# Mutating a nanobody against a Morganellaceae cytoplasmic protein

The target, a cytoplasmic protein from Morganellaceae: MDTCPRCRFTEGSITLPAGYQEQTVNIIIAPDAPALNISRDQLVEGEDLARYLTRQKDLLKKGLRDWQLLAEQPATLGDNLLPGMILHSRYRPKKGQQVCQYQAVFLLDEKKALIFTLSSPQAFSDVQRQWLDDCLKSFQF

The starting nanobody, numbered sequentially rather than by an antibody scheme: DVQLQASGGGSVQAGGSLRLSCVASQNLSNFSYMGWYRQVPGSQRERVALIEPRGSKYAGSVEGRFTISRDNAKNSIYLQMNNLKPEDSAVYYCRATGLYTYWGQGTQVTVSS

The predicted pose of the binder on its target:
């Protein structure tokens, strides 16, 4: 019992119970602005970014009402630190409502993806897209 | 399309050293991680070493003897192989993973007793 794994967070840690996995999400918010989420995901063995994205698109299409991919473009994290992709998508959780998203996805290693998700109930402006690009460029390890 | 060119193989007696090189046709910044694999005829390729954004990883059988490194200016990764053993004899392949996974052609390493 001396070496139980810990779940660490900003204020400290707790014992990670047997059989549980920790998942961290950072949420960045401001009044009247799109929220930015930073999340992590586990890769399937041998997955490159293209295969991961195909798998994720299939899951989103099955799990979200009226999910639609609007665009898919290359992306860079930090100052040319990691290559990735940005997905621009939309879905409709209820009649008369929409959620627009940018999801920027990067492979950290053979096991993990890092995902930056910008969400808005309205279509994104060019300023909001540029803000996301600036956030990604600011990344440091 | 991405090309990886592996070189530096050869024959050496046990205890010797070799340095493998892999030159990419694009900036290494286009890849998330890169590595070296090896294959003996009739077996699957096995991972030897990876270089990832946060560090390097090694197969247990080569740890302490092999070192992976990269040179961004030359678009190259290297595998320094020291204290070579006959069981290190294999065709060595480099691999790079980003949007897609790419493999180089192999370079033969033969270690004699």
């Amino acid at each position: 019992m001396d070496t139980c794994p810990r779940c660490r967070f900003t204020e400290g840690s707790i014992t990670l119970p047997a059989g549980y996995q920790e998942q961290t999400v950072n949420i960045i918010i401001a009044p009247d602005a799109p929220a930015l989420n930073i999340s992590r995901d586990q890769l399937v063995e041998g997955e490159d970014l293209a295969r991961y994205l195909t798998r994720q698109k299939d899951l989103l299409k099955k799990g979200l009402r009226d999910w639609q991919l609007l665009a898919e473009q290359p992306a860079t994290l930090g100052d040319n630190l990691l290559p990735g992709m940005i997905l621009h998508s939309r879905y409709r959780p209820k009649k008369g409502q929409q959620v627009c998203q940018y999801q920027a996805v990067f492979l950290l290693d053979e096991k993990k993806a890092l995902i930056f998700t910008l969400s808005s109930p309205q279509a994104f402006s060019d300023v909001q897209r540029q803000w996301l690009d600036d956030c990604l460029k600011s990344f440091q390890f | 399309d991405v090309q990886l060119q592996a070189s530096g193989g050869g024959s050496v007696q046990a205890g010797g050293s070799l340095r493998l090189s892999c030159v990419a046709s694009q900036n290494l910044s286009n890849f998330s991680y890169m590595g070296w694999y090896r294959q003996v005829p009739g077996s699957q390729r096995e991972r030897v070493a990876l270089i990832e954004p946060r560090g390097s990883k090694y197969a247990g059988s080569v740890e302490g003897r092999f070192t992976i490194s990269r040179d961004n200016a030359k678009n190259s990764i290297y595998l320094q192989m020291n204290n070579l053993k006959p069981e290190d004899s294999a065709v060595y392949y480099c691999r790079a993973t980003g949007l897609y996974t790419y493999w180089g052609q192999g370079t033969q390493v033969t270690v004699s007793s």

All structures here are modelled, so every effect on binding is a prediction, not a measurement.

## L99Y + T101Q

L99Y + T101Q is predicted to loosen the binder's hold relative to the starting design. In CDR3, Leu99 lies against the target's Leu49, Ala50 and Met85, and Thr101 hydrogen-bonds through its backbone to target Asp48. Tyr99 and Gln101 keep these contacts and reach target Leu53 and Gly46, respectively. However, the binder's Pro53 leaves target Leu82, so the larger side chains may shift the fit elsewhere. Neither is kept.

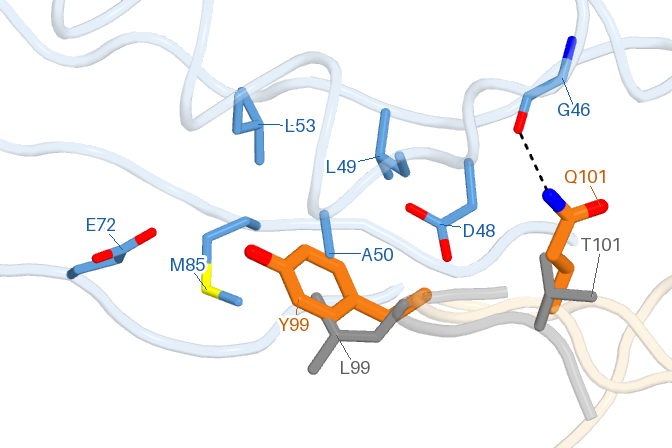
L99Y + T101Q near target Gly46, Asp48, Leu49, Ala50 and Met85, with old side chains gray, new ones orange and target residues blue. Each close-up shows one of several predicted models, with close polar atoms joined by dashes; some don't hold up in repeat predictions, and the text doesn't count them.

## S29N + Y33N

Given S29N + Y33N, the variant is expected to bind less well than the starting design. In CDR1, Asn29 only grazes target Asn80 and Pro83, as serine did. Tyr33 rests against target Asp109 and Glu110, whereas the shorter Asn33 finds no lasting partner, making the lost ring the likelier cause.

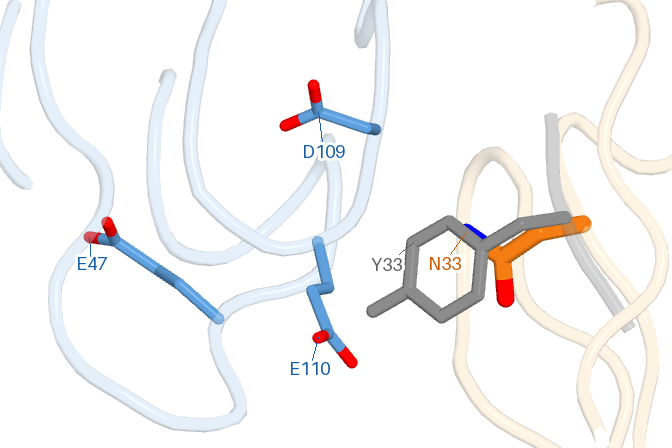
Y33N beside target Asp109 and Glu110.

## S32R + G98L

S32R + G98L seems to disfavor complex formation strongly, and the model cannot place the binder reliably. Originally, the binder's Ser32 touches target Leu107, and its Gly98 makes a backbone hydrogen bond with target Leu49. Both small residues probably sit where space is scarce, though either mutation could be responsible.

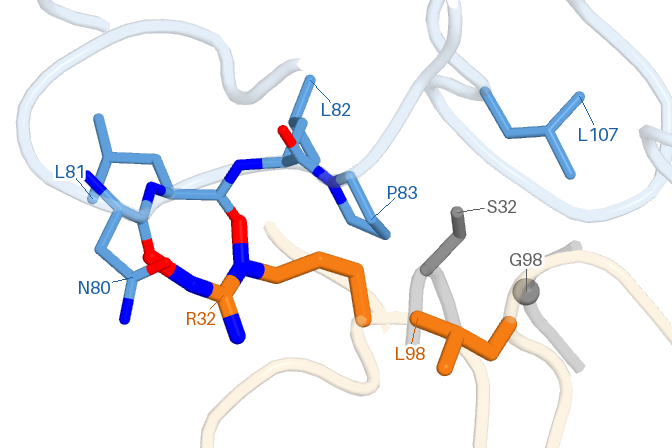
S32R + G98L with target Leu82, Pro83 and Leu107.

## F31V + L99R

F31V + L99R leaves the predicted hold far looser, with no trustworthy docking. The binder's Phe31 only brushes target Pro83, while Leu99 covers the nonpolar Leu49, Ala50 and Met85. Arginine's charge would suit that patch poorly, but shrinking Phe31 could also disturb CDR1.

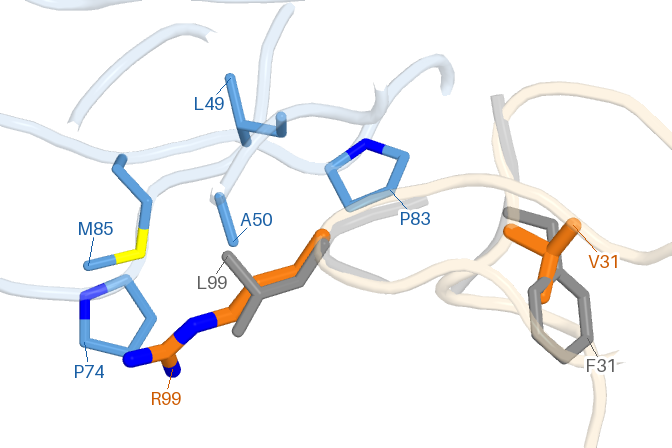
F31V + L99R near target Leu49, Ala50, Pro83 and Met85.

## S29V + T101A

With S29V + T101A, expected binding falls far short of the starting design, and the binder's placement becomes uncertain. Its Ser29 is peripheral, and Thr101 bonds to target Asp48 through backbone atoms that alanine also has. The contacts do not explain so large a loss.

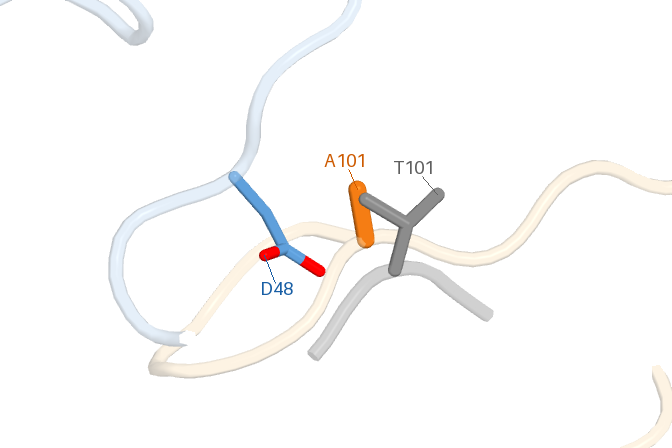
T101A beside target Asp48.

## R95D + Y100H

R95D + Y100H appears to work heavily against the complex, leaving no dependable binding mode. In CDR3, Arg95 skims target Gly46 and Tyr100 leans on target Ala50. Aspartate reverses a charge near an acidic stretch of the target, and histidine offers a smaller, more polar ring; either might hurt.

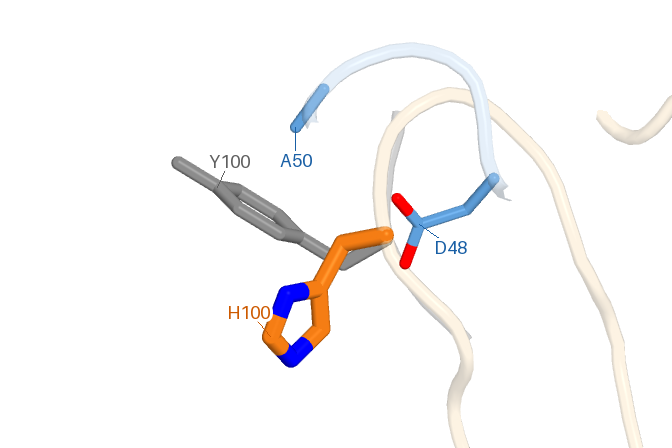
Y100H, laid onto the earlier design's pose, with target Asp48 and Ala50.

## S32L + R95Y

S32L + R95Y is predicted to weaken the hold greatly, and no convincing complex emerges. Leucine may crowd the spot where the binder's Ser32 meets target Leu107, while tyrosine removes Arg95's positive charge near target Gly46. The two effects cannot be separated.

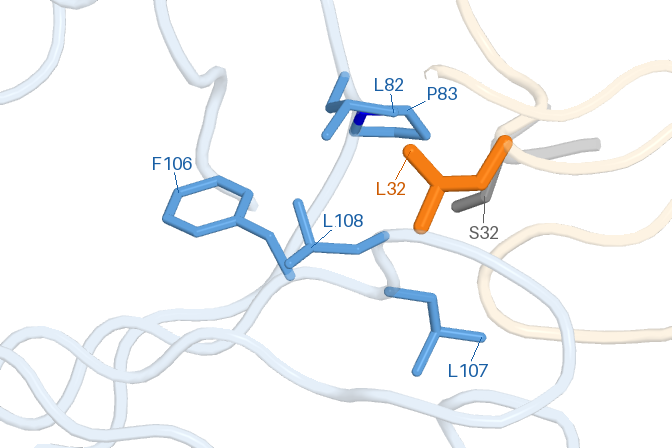
S32L, laid onto the earlier design's pose, near target Leu82, Pro83 and Leu107.

## T97V

Given T97V, the variant is expected to surpass the starting design in binding. Valine has threonine's branched shape, with a methyl replacing the hydroxyl, and still sits against target Asp48. The binder's Thr101 gains a side-chain hydrogen bond to that aspartate, suggesting that CDR3 settles more favorably. This becomes the best design so far.

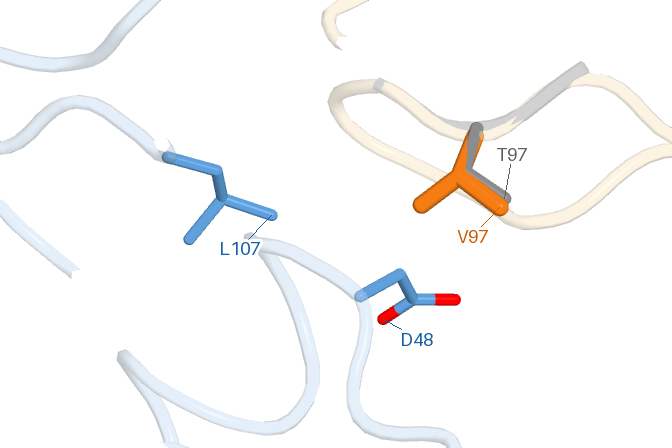
T97V with target Asp48 and Leu107.

## R95Q + T101Y

Relative to the T97V design, R95Q + T101Y seems to disfavor binding sharply, and the model finds no credible arrangement. Tyrosine is probably too long to reproduce the hydroxyl bond from the binder's Thr101 to target Asp48. Glutamine also removes Arg95's charge beside target Gly46, so the cause is ambiguous.

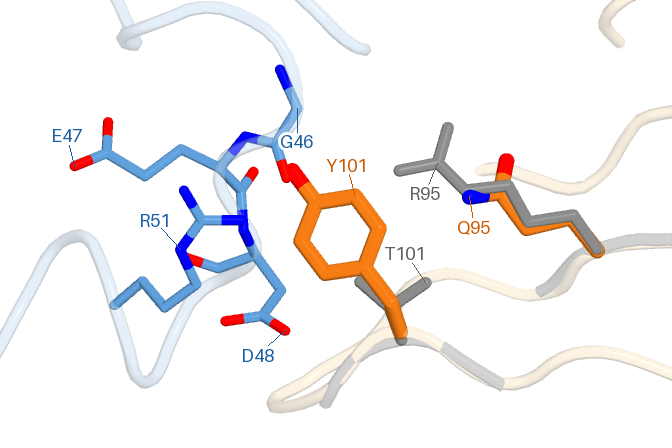
R95Q + T101Y, laid onto the earlier design's pose, near target Gly46, Glu47 and Asp48.

## K57N + T101L

K57N + T101L leaves the modelled hold much looser than in the best design so far, with the binder's position unresolved. Leu101 has no hydroxyl to offer target Asp48. In CDR2, Lys57 lies just within reach of target Glu110, and asparagine would forfeit any charge attraction there.

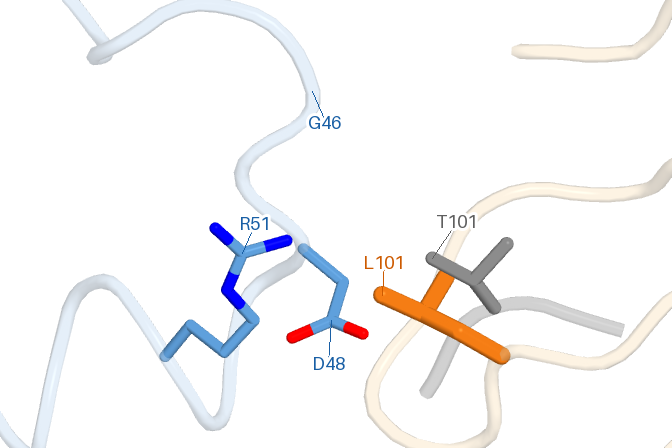
T101L, laid onto the earlier design's pose, near target Gly46, Asp48 and Arg51.

## S29N + E52T

With S29N + E52T, the variant is expected to outdo the best design so far in binding. The binder's Glu52 hydrogen-bonds to the backbone of target Glu110, but puts a negative charge beside both that residue and Asp109. Neutral Thr52 only grazes Leu108 and Asp109, and the binder's Lys57 gains a salt bridge to Asp109.

Relief of repulsion is a plausible explanation, although Asn29 also now rests against target Asn80. Both mutations join T97V.

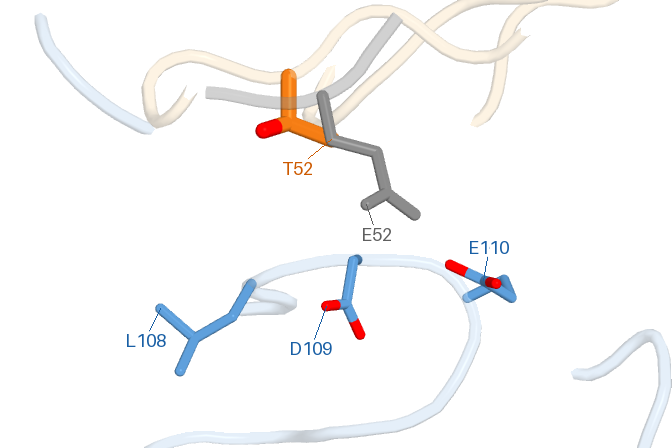
E52T beside target Leu108, Asp109 and Glu110.

## Y33F

Y33F seems to leave complex formation essentially unaffected. The binder's Phe33 keeps tyrosine's contacts with target Asp109 and Glu110 and adds Leu107, while Lys57 loses a salt bridge to Glu110. The ring apparently matters more than its hydroxyl. Tyr33 stays.

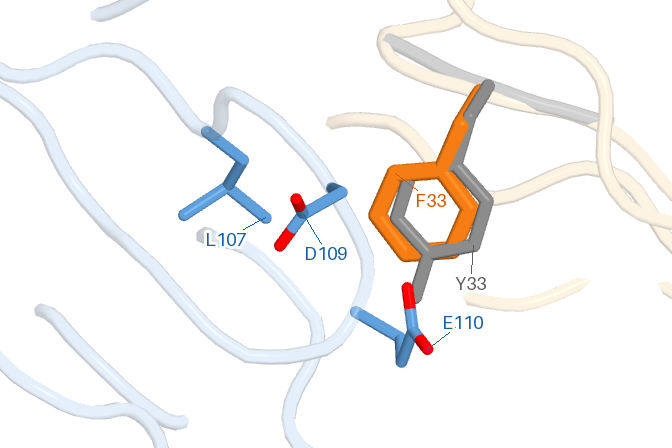
Y33F against target Leu107, Asp109 and Glu110.

## S32F

S32F makes the predicted hold far looser than in the best design so far. Where the binder's serine touches target Leu107, phenylalanine also reaches Leu49, Pro83, Gly84 and Phe106. More contact need not mean a better fit: this lone mutation suggests a cramped site, consistent with the arginine and leucine variants.

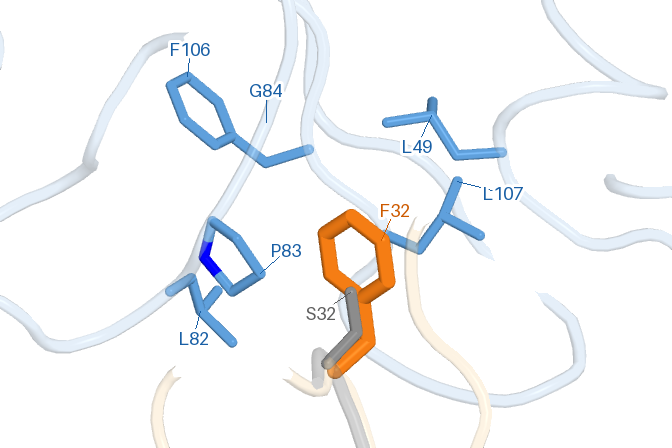
S32F among target Leu49, Pro83, Gly84, Phe106 and Leu107.

## P53V + R54L

Given P53V + R54L, the variant is expected to bind better than the best design so far. In CDR2, Val53 keeps proline's contacts with target Leu82 and Phe141 and adds Leu108. Arg54 lay against Phe141, whereas Leu54 turns to Leu108 and Asp109. The aliphatic pair probably covers this largely hydrophobic surface better, though neither can be credited alone. Both are carried forward.

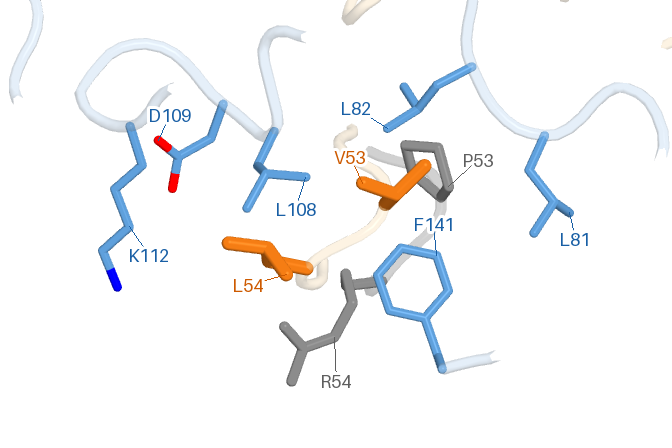
P53V + R54L with target Leu82, Leu108, Asp109 and Phe141.

## Y33F with the revised CDR2

In this background, Y33F appears neither to favor nor to disfavor the complex. The binder's ring still meets target Asp109 and Glu110, although its framework Arg47 loses a salt bridge to Glu110. The hydroxyl may help organize nearby charges, but with no clear net effect. Tyrosine is retained.

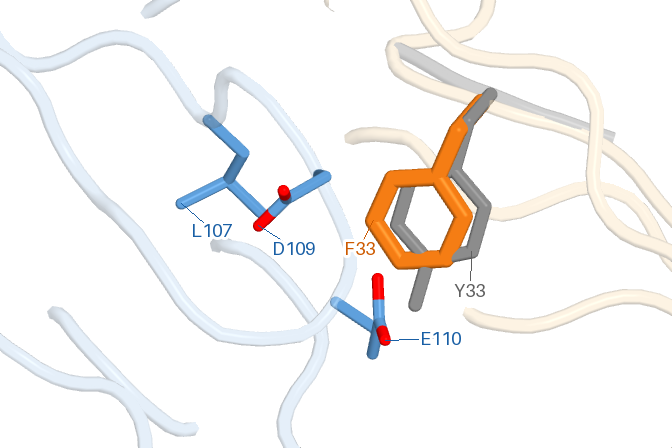
Y33F near target Leu107, Asp109 and Glu110.

## T52I + S56T

T52I + S56T loosens the predicted hold relative to the best design so far. The binder's Ile52 touches target Asp109, as Thr52 now does, and position 56 has no stable contact either way. Leu54 trades target Leu108 for Phe141, hinting that added bulk displaces CDR2. Isoleucine may also be a poorer neighbor for a carboxylate.

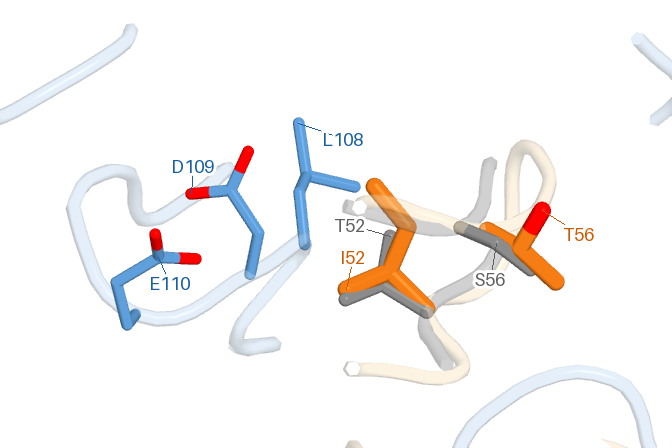
T52I + S56T near target Leu108, Asp109 and Glu110.

## Y33F + V53E

With Y33F + V53E, expected binding falls short of the best design so far. The binder's Phe33 adds target Leu107 to the ring's usual contacts. Glu53 still meets target Leu82 and Phe141 but loses Leu108, and the binder's Leu50 leaves target Glu110. Since Y33F alone was neutral, the likely cause is a carboxylate on a hydrophobic patch.

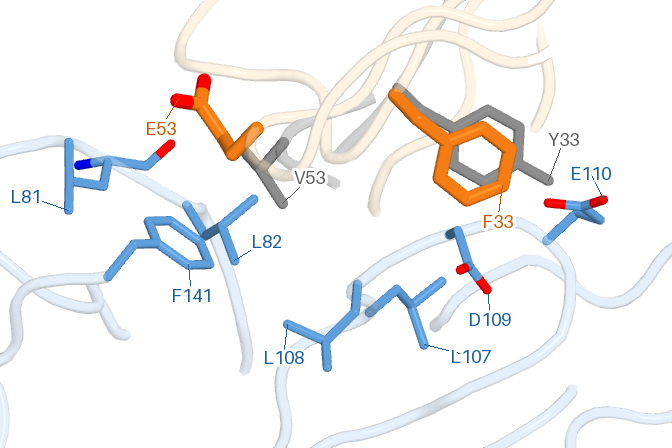
Y33F + V53E with target Leu82, Leu107, Leu108, Asp109, Glu110 and Phe141.

## The final design

The best design overall carries S29N + E52T + P53V + R54L + T97V. Its interface is modelled with confidence, and it is predicted to bind far better than the starting nanobody.

Final sequence: DVQLQASGGGSVQAGGSLRLSCVASQNLNNFSYMGWYRQVPGSQRERVALITVLGSKYAGSVEGRFTISRDNAKNSIYLQMNNLKPEDSAVYYCRAVGLYTYWGQGTQVTVSS

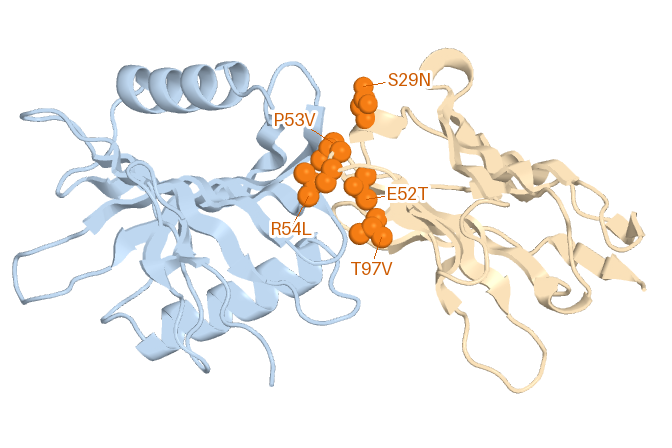
The whole final complex, with the target pale blue, the binder pale orange and side chains that differ from the start as orange spheres.

## What this target wants from a binder

Around the target's Asp48 and the helical Leu49 and Ala50, the predictions favor a close-fitting CDR3: Val97 against the aspartate, Thr101 hydrogen-bonding to it, and backbone bonds from Gly98 and Leu99. Leu99 also covers target Met85, and Tyr100 rests on Ala50. Every variant replacing Arg95 or Thr101 fares worse, though always with a second mutation present.

On the target's Leu82, Leu108 and Phe141, the predictions favor aliphatic side chains such as the binder's Val53 and Leu54. Around target Asp109 and Glu110, they favor positive partners in Arg47 and Lys57, an aromatic ring at binder position 33 and a small, neutral residue at 52.

They argue against acidic residues at binder positions 52 and 53 and, most clearly, against bulk at position 32, where a small serine suits the space beside target Leu107.